Designing a minibinder against a bacterial 3-keto-disaccharide hydrolase domain

This site asked a binder to accommodate acidic and basic side chains close together, among amides, aromatic rings and a proline, mostly on loops. Covering such a surface displaces water from polar groups, which then need suitable partners. The target was a bacterial 3-keto-disaccharide hydrolase domain-containing protein, possibly just one domain of it. All structures and outcomes here came from computational prediction, and none was measured.

Target sequence: MAGYQSRIEAGSPAGGPAAQATPPAAPVTLFDGKSLDGWRKLGTANWHIVEDYVEASSGTGFLVTPNAYGNFHLTAEFWTDADANSGIFIRCSNPNEVTAASAYEVNIFDKRPDPQYRTGAIVNVASPKARLDAAGKWNTFEITAEGSRLVVRMNGTLMVDVMDTKFASGPIALQYGAGIVRFRNVKITPR

Starting binder: MSEEDFEEVFRVVFAEMMRQHRRRGYVEPDQIYVMADRRFPEQSPDDLDAVLRAAKARVKEVVA

This is the structural model for those sequences.
């Protein structure tokens, strides 16, 4: 992470090069809106690309990245109707059977009254700090995993900031559970 | 929710929780909620959550 702790000697007339910090890794686009090439499909959800997003509206299932990630900053835009259930799973320890028991599920479920399962929760780990609904508009999740620290922001609002040591790495999975669910602009910066 | 409705929803929810547990070793609560909501669209979300909580507790007793 870039810090401003470098010290520059004042008045150096030769202007020697500043100490080079290792630059942060550049974001990697996981889904650009054009192709699902490389993604593994689990289940029966009817994923299909429309314009610049992928949509599902029937079945159930997941889109799973080919690579695993441990520490990262992930951003994803999502749109849902009012009835939707979806989620972004991270550190999926079983990439062939994605569950909240074997991964961290950042949930999307406006209809659930129980805070443990509401939009922005990390299921089985933390209820969200704020009540925000996703329905009817595009939203952004920002999900940071750094060691045991897990941070979720939705549309800039802090939803979760907790420590949990259960899972260390695994692919990202996008879930379709119910309603209409759309994803676009999915990007990850490994850390 | 009436006592009769509660018992009907509970029976359906509990049976599916037990099916998942026997086949997988775990229960996916959001899948259960989605199934219940579709089957009992007249029941409020709060009532469905109350039934799910009761059924989950019963599953823990049975499988302990």
């Amino acid at each position: 992470m870039a810090g401003y702790q470098s010290r520059i000697e004042a008045g150096s007339p030769a202007g020697g090069p500043a100490a080079q910090a290792t630059p942060p890794a550049a974001p990697v686009t996981l889904f650009d809106g054009k192709s699902l090439d490389g993604w593994r499909k689990l289940g029966t959800a009817n994923w299909h690309i429309v314009e610049d997003y992928v949509e599902a509206s029937s079945g159930t299932g997941f889109l799973v990245t080919p690579n695993a990630y441990g520490n990262f900053h992930l951003t994803a835009e999502f749109w849902t109707d009012a009835d939707a259930n979806s989620g972004i799973f991270i550190r999926c320890s079983n990439p062939n059977e994605v569950t909240a028991a074997s991964a961290y599920e950042v949930n999307i479920f406006d209809k659930r009254p129980d805070p443990q399962y509401r939009t922005g929760a990390i299921v089985n780990v933390a209820s969200p700090k704020a009540r925000l609904d996703a329905a009817g508009k595009w939203n952004t999740f920002e999900i940071t995993a750094e060691g045991s620290r897990l941070v979720v922001r939705m549309n800039g609002t802090l939803m979760v900031d907790v420590m949990d040591t259960k899972f260390a790495s695994g692919p990202i999975a996008l879930q379709y559970g119910a309603g209409i669910v759309r994803f676009r602009n999915v990007k990850i910066t490994p850390r | 929710m009436s006592e009769e409705d509660f018992e009907e929803v509970f029976r359906v929810v509990f049976a599916e929780m037990m099916r998942q547990h026997r086949r997988r070793g775990y229960v996916e609560p959001d899948q259960i909620y989605v199934m219940a909501d579709r089957r009992f669209p007249e029941q409020s979300p709060d009532d469905l959550d109350a039934v799910l909580r009761a059924a989950k507790a019963r599953v823990k007793e049975v499988v302990a």

Each step was compared with the reference, the best design up to that point, initially the starting binder. Residues numbered up to 64 below belong to the binder, and higher numbers to the target.

Step 1. Asp46Gly removed a side chain in the binder's third helix that rested on target Pro113. The variant was predicted to bind more weakly. Glycine only grazed the proline, so lost packing and a more flexible helix were both plausible causes.

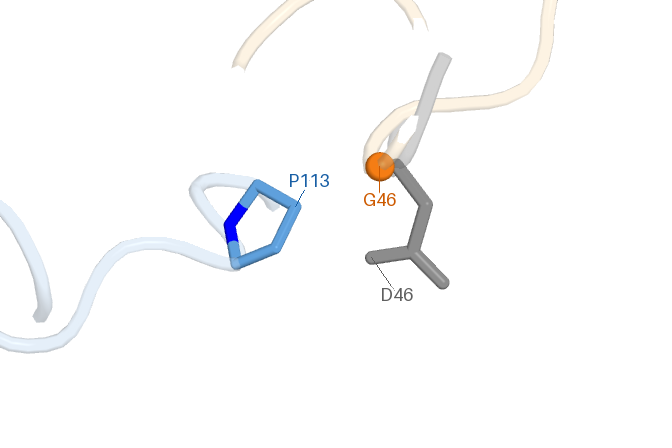
Asp46Gly beside target Pro113, with the old side chain gray, the new one orange and target residues blue. Here and below, any dashes link polar atoms that lie close in one sampled model; a bond that most other predictions lack is treated as absent in the text.

Step 2. Tyr26Phe, Asp30Glu, Asp49Asn and Lys56Arg came together. Tyr26 had hydrogen-bonded to target Glu97, Asp30 and Asp49 had formed salt bridges with Arg112, and Lys56 had brushed Tyr117. The set was predicted to be severely damaging. No reliable pose emerged, and the blame could not be divided among the mutations.

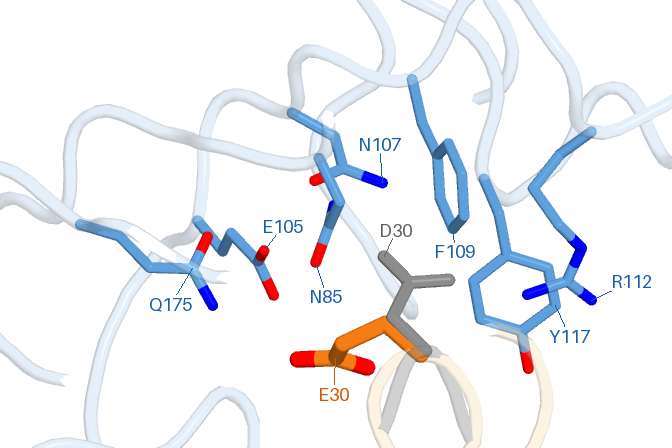
Asp30Glu overlaid on the earlier pose, near target Asn85, Glu105, Asn107 and Arg112.

Step 3. Glu28Trp put a large aromatic ring at a binder loop position that packed against target Thr99. It was predicted to be tolerated, without clear gain, and was not kept. Tryptophan still met Thr99, while binder Tyr26 traded its hydrogen bond to Glu97 for one to the Ala100 backbone and packing on Ala101. Position 28 apparently had room for bulk.

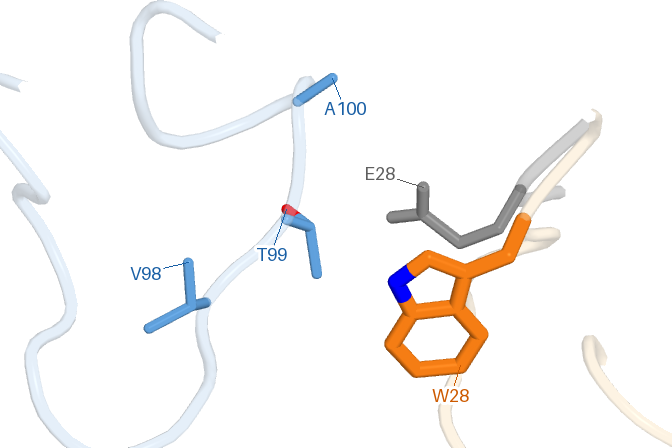
Glu28Trp with target Val98, Thr99 and Ala100.

Step 4. Glu28Lys reversed the charge of the same residue beside target Thr99. This was expected to hurt badly, and the binder could not be placed with confidence. Since neutral tryptophan had been accepted, the added positive charge seemed a likelier cause than the missing acid.

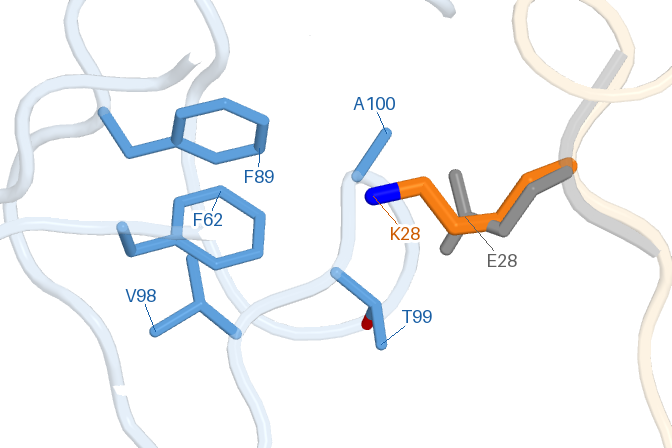
Glu28Lys superimposed on the earlier pose, near target Phe62, Phe89 and Thr99.

Step 5. Pro45Lys replaced a proline in the third helix that lay against target Pro113. The variant was expected to be a much weaker binder and had no dependable pose. Losing the rigid ring may have mattered, as may bringing a positive charge near target Lys111.

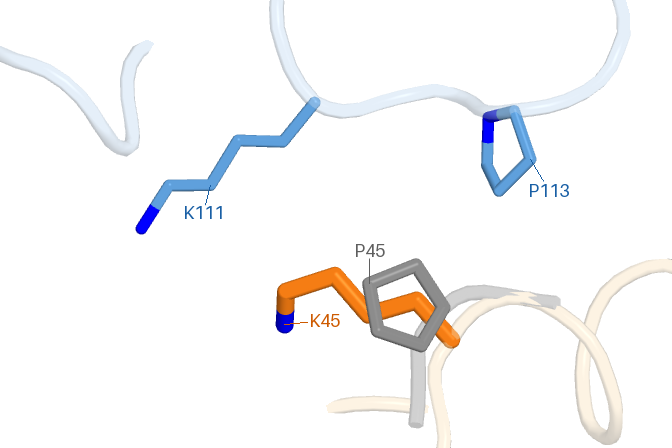
Pro45Lys with target Lys111 and Pro113.

Step 6. Tyr26Phe, Glu28Ala, Val34Ile and Asp49His altered residues touching, respectively, target Glu97 and Thr99, Thr99 again, Phe109 and Ala178, and the Arg112 loop. The modelled interface deteriorated sharply, leaving the binding mode uncertain. Losing the acid at position 49 was a possible cause, though this set could not isolate it.

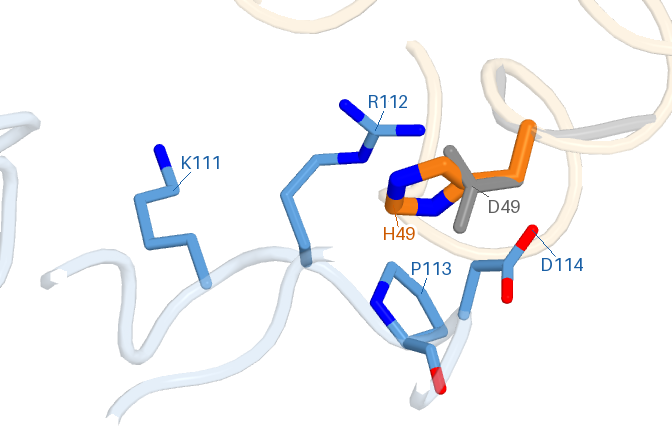
Asp49His laid over the earlier pose, beside target Arg112, Pro113 and Asp114.

Step 7. Tyr26Gln, Glu28Val, Asp30Tyr and Asp46Trp were combined. The first pair had contacted target Thr99, Asp30 had hydrogen-bonded to Asn85 and Asn107, and Asp46 had touched Pro113. Far weaker binding was predicted, with no trustworthy placement. Tyrosine may have crowded the polar cluster around position 30, but the other mutations could also have contributed.

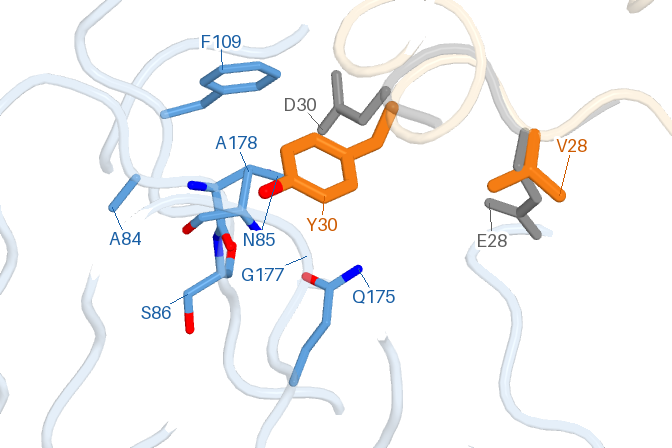
Asp30Tyr and Glu28Val overlaid on the earlier pose, with target Asn85, Phe109 and Gln175.

Step 8. Tyr26Trp enlarged the loop residue that packed on target Glu97 and Thr99 and hydrogen-bonded to the former. The mutation was expected to hurt. Tryptophan kept the packing but lacked the hydrogen bond. Because Tyr26 had given up that bond harmlessly in step 3 while gaining other contacts, the cost probably lay in losing it without compensation.

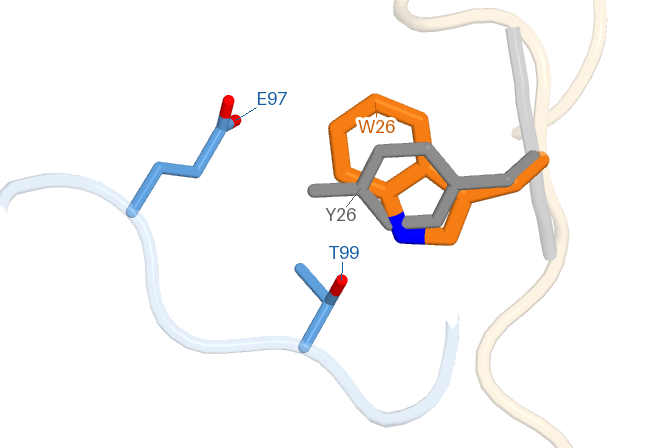
Tyr26Trp against target Glu97 and Thr99.

Step 9. Tyr33Glu exchanged a ring in the second helix, packed against target Phe109 and Arg112, for an acid. It was predicted to be highly damaging, and no convincing pose was found. A possible salt bridge to arginine seemed a poor substitute for a flat surface covering both residues.

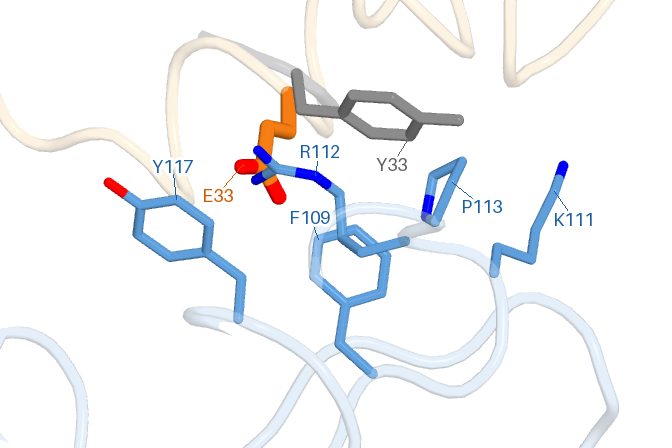
Tyr33Glu superimposed on the earlier pose, near target Phe109, Arg112 and Pro113.

Step 10. Asp49Gln neutralized the residue that formed a salt bridge with target Arg112, packed on Pro113 and hydrogen-bonded to the Asp114 backbone. The variant was predicted to bind much more weakly. Glutamine hydrogen-bonded to Arg112 and touched Pro113 and Asp114, but the salt bridge and backbone bond disappeared, as did the bridge from binder Asp37 to target Lys111. This suggested that the loop needed a negative charge here.

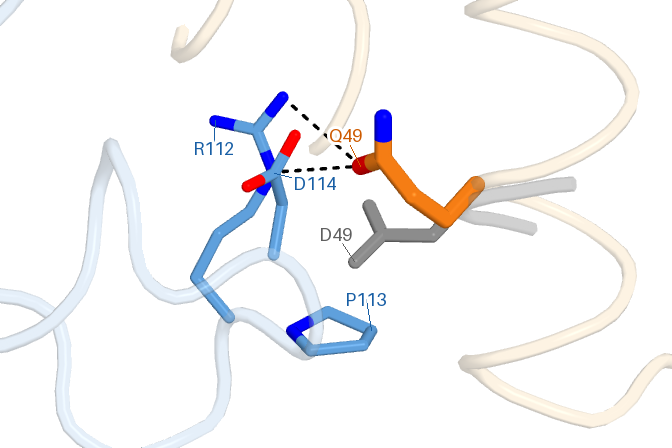
Asp49Gln with target Arg112, Pro113 and Asp114.

Step 11. Val34Thr, Arg38Lys, Asp49Val and Leu52Gly changed the packing on target Phe109 and Ala178, a glancing contact with Ala178, and both a salt bridge and a slight contact with Arg112. Together they were expected to hurt greatly, and the pose became unreliable. The lost acid and a glycine within a helix were both suspects.

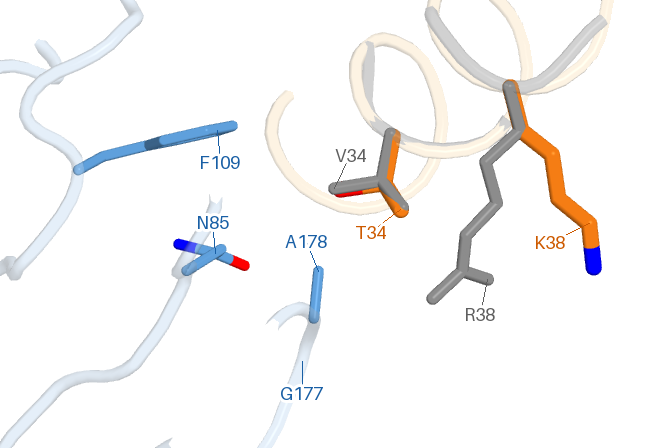
Val34Thr and Arg38Lys laid over the earlier pose, near target Phe109 and Ala178.

Step 12. Asp30Asn swapped an acid for an amide in the second helix. Aspartate had hydrogen-bonded to target Asn85 and Asn107, packed on Phe109 and paired with Arg112, while lying near the like-charged Glu105. The variant was predicted to bind more tightly and became the reference. Asparagine stayed on Phe109 and hydrogen-bonded to Glu105, Asn107 and Arg112. An amide both donates and accepts hydrogen bonds, and turning repulsion from Glu105 into a bond probably outweighed the lost salt bridge and Asn85 bond. Binder Tyr26 also reached Ala101, and Glu28 bonded to the Ala100 backbone.

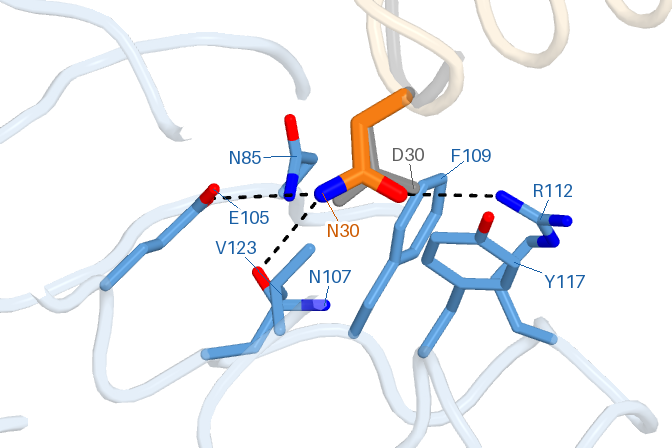
Asp30Asn among target Asn85, Glu105, Asn107, Phe109 and Arg112.

Step 13. Arg38Lys, Pro45Gln, Asp46Ala and Asp49Pro were made on the Asn30 reference. Arg38 had skimmed target Gly177 and Ala178, and the others had packed on Pro113, with Asp49 also bridging to Arg112. The result was expected to be a far weaker binder, with no well-defined pose. Proline at 49 removed the acid and could have distorted the helix, although its share was unknown.

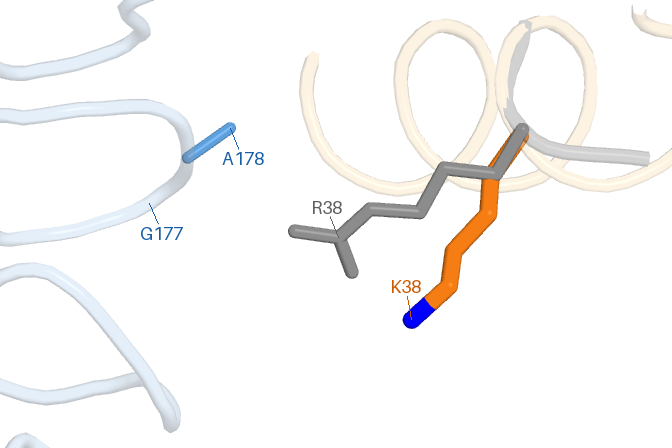
Arg38Lys overlaid on the earlier pose, beside target Gly177 and Ala178.

Step 14. Pro29Gln, Tyr33Thr, Arg38Asn and Arg53Lys replaced residues that packed on target Tyr117, covered Phe109 and Arg112, grazed Gly177 and Ala178, and brushed Asp114, respectively. The modelled interface deteriorated greatly, and the binder settled differently. Gln29 met Glu97, Thr33 hardly reached Thr99, Asn38 hydrogen-bonded to Asn85 and the Gly177 backbone, and Lys53 had no steady partner. Losing the rings at 29 and 33 may have released the original pose.

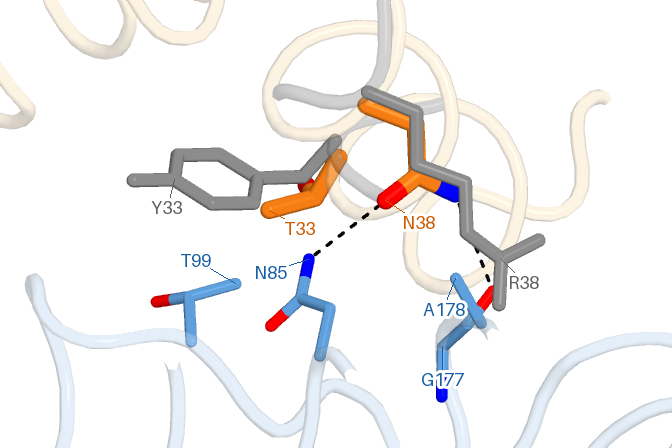
Tyr33Thr and Arg38Asn with the old binder laid onto the new pose, near target Asn85, Thr99 and Gly177.

Step 15. Pro45Leu put a larger, branched side chain where proline had rested on target Pro113. It was predicted to be strongly damaging. Leucine packed against both Lys111 and Pro113, so the contacts did not explain the loss.

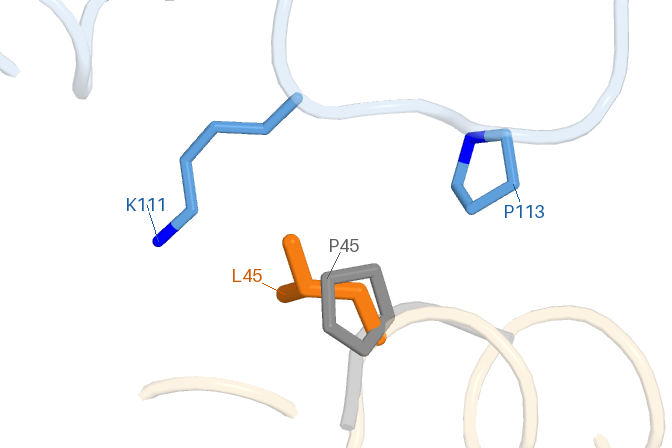
Pro45Leu against target Lys111 and Pro113.

Step 16. Glu28Lys was tried again, now that Glu28 touched target Thr99, bonded to the Ala100 backbone and lay near Glu105. Much weaker binding was predicted, again without a credible pose. Lysine might have seemed a natural partner for Glu105, yet proximity to an acid was apparently not enough.

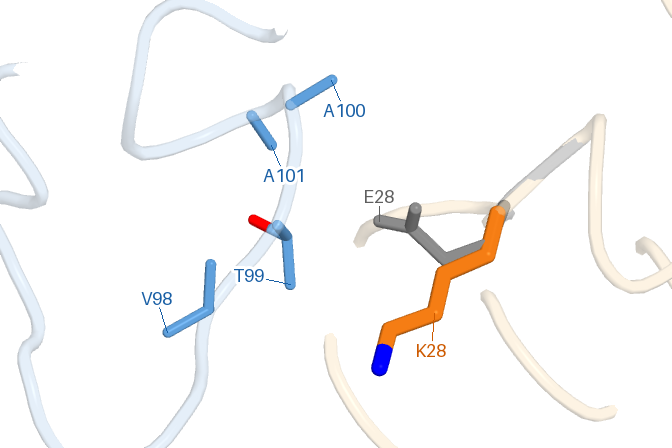
Glu28Lys near target Thr99, Ala100 and Ala101.

Step 17. Tyr26Phe, Asn30Pro, Tyr33Gln and Asp46Asn altered the hydrogen bond to target Glu97, the bonds to Glu105, Asn107 and Arg112, the cover over Phe109, and the contact with Pro113. The combination was expected to hurt severely, and placement was uncertain. Removing both the amide at 30 and the ring at 33 plausibly dismantled the centre of the interface.

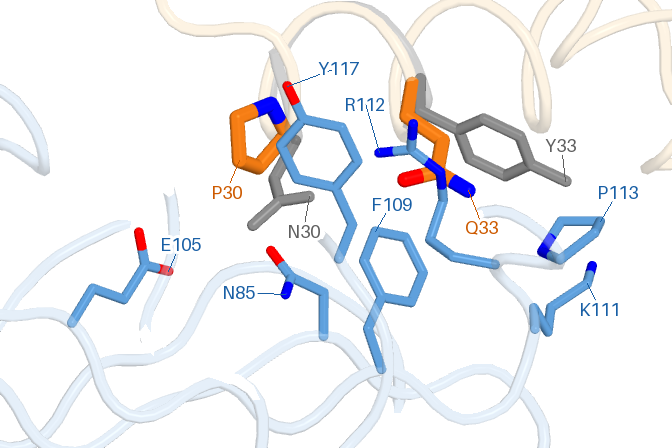
Asn30Pro and Tyr33Gln superimposed on the earlier pose, with target Glu105, Phe109 and Arg112.

Step 18. Glu28Asp, Tyr33Phe, Pro45Leu and Asp49Glu changed the residues contacting target Thr99 and Ala100, Phe109 and Arg112, Pro113, and Arg112 through Asp114, respectively. The set was predicted to be advantageous and became the reference. Asp28 made no steady contact, Phe33 added packing on Pro113, and Leu45 met Lys111 and Pro113. Glu49 kept the salt bridge and backbone bond and packed along the loop, despite lying near the acidic Asp114. Elsewhere, binder Arg24 paired with Glu97, Tyr26 switched its hydrogen bond from Glu97 to the Ala100 backbone, the Pro29 backbone bonded to Arg112, and Asp46 left Pro113. Fuller coverage of the Arg112 loop may explain the gain, but no single mutation could be credited, especially as Pro45Leu alone had been predicted to hurt.

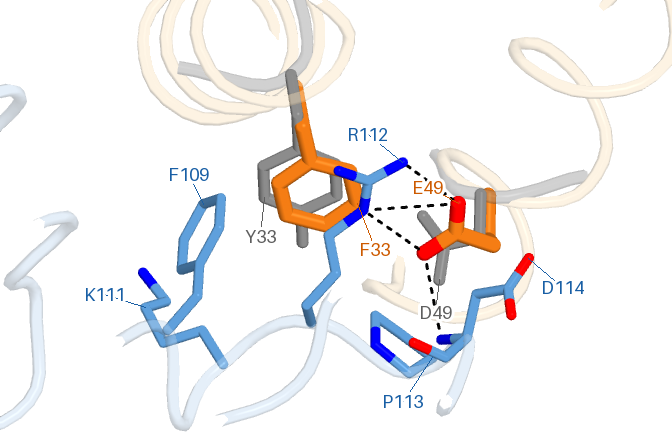
Asp49Glu and Tyr33Phe with target Phe109, Arg112, Pro113 and Asp114.

The design from step 18 was the best overall, carrying Glu28Asp, Asp30Asn, Tyr33Phe, Pro45Leu and Asp49Glu. It had a confidently modelled interface and was predicted to bind far more tightly than the starting binder.

Final binder: MSEEDFEEVFRVVFAEMMRQHRRRGYVDPNQIFVMADRRFPEQSLDDLEAVLRAAKARVKEVVA

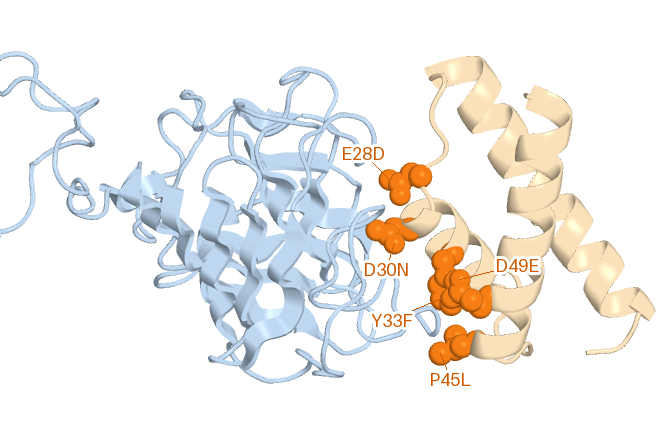
The final complex, with the target pale blue, the binder pale orange and side chains that differ from the start as orange spheres.

The predictions favored a binder built around target Phe109 and the loop from Lys111 to Asp114. They preferred a neutral amide at binder position 30, between Glu105 and Arg112, an aromatic ring at 33 over Phe109 and Arg112, and an acid at 49 facing Arg112 and the Asp114 backbone. Tyr26 supported this core along the Thr99 loop. Arg24 paired with Glu97, Pro29 packed on Tyr117, Val34 met Phe109 and Ala178, and Asp37 paired with Lys111, although none of these binder residues was tested alone.

The predictions argued against lysine at 28 or 45, tryptophan at 26, glutamate at 33, glycine at 46 and loss of the charge at 49. Leucine at 45 was favored only alongside its companion mutations, so that set was best kept together.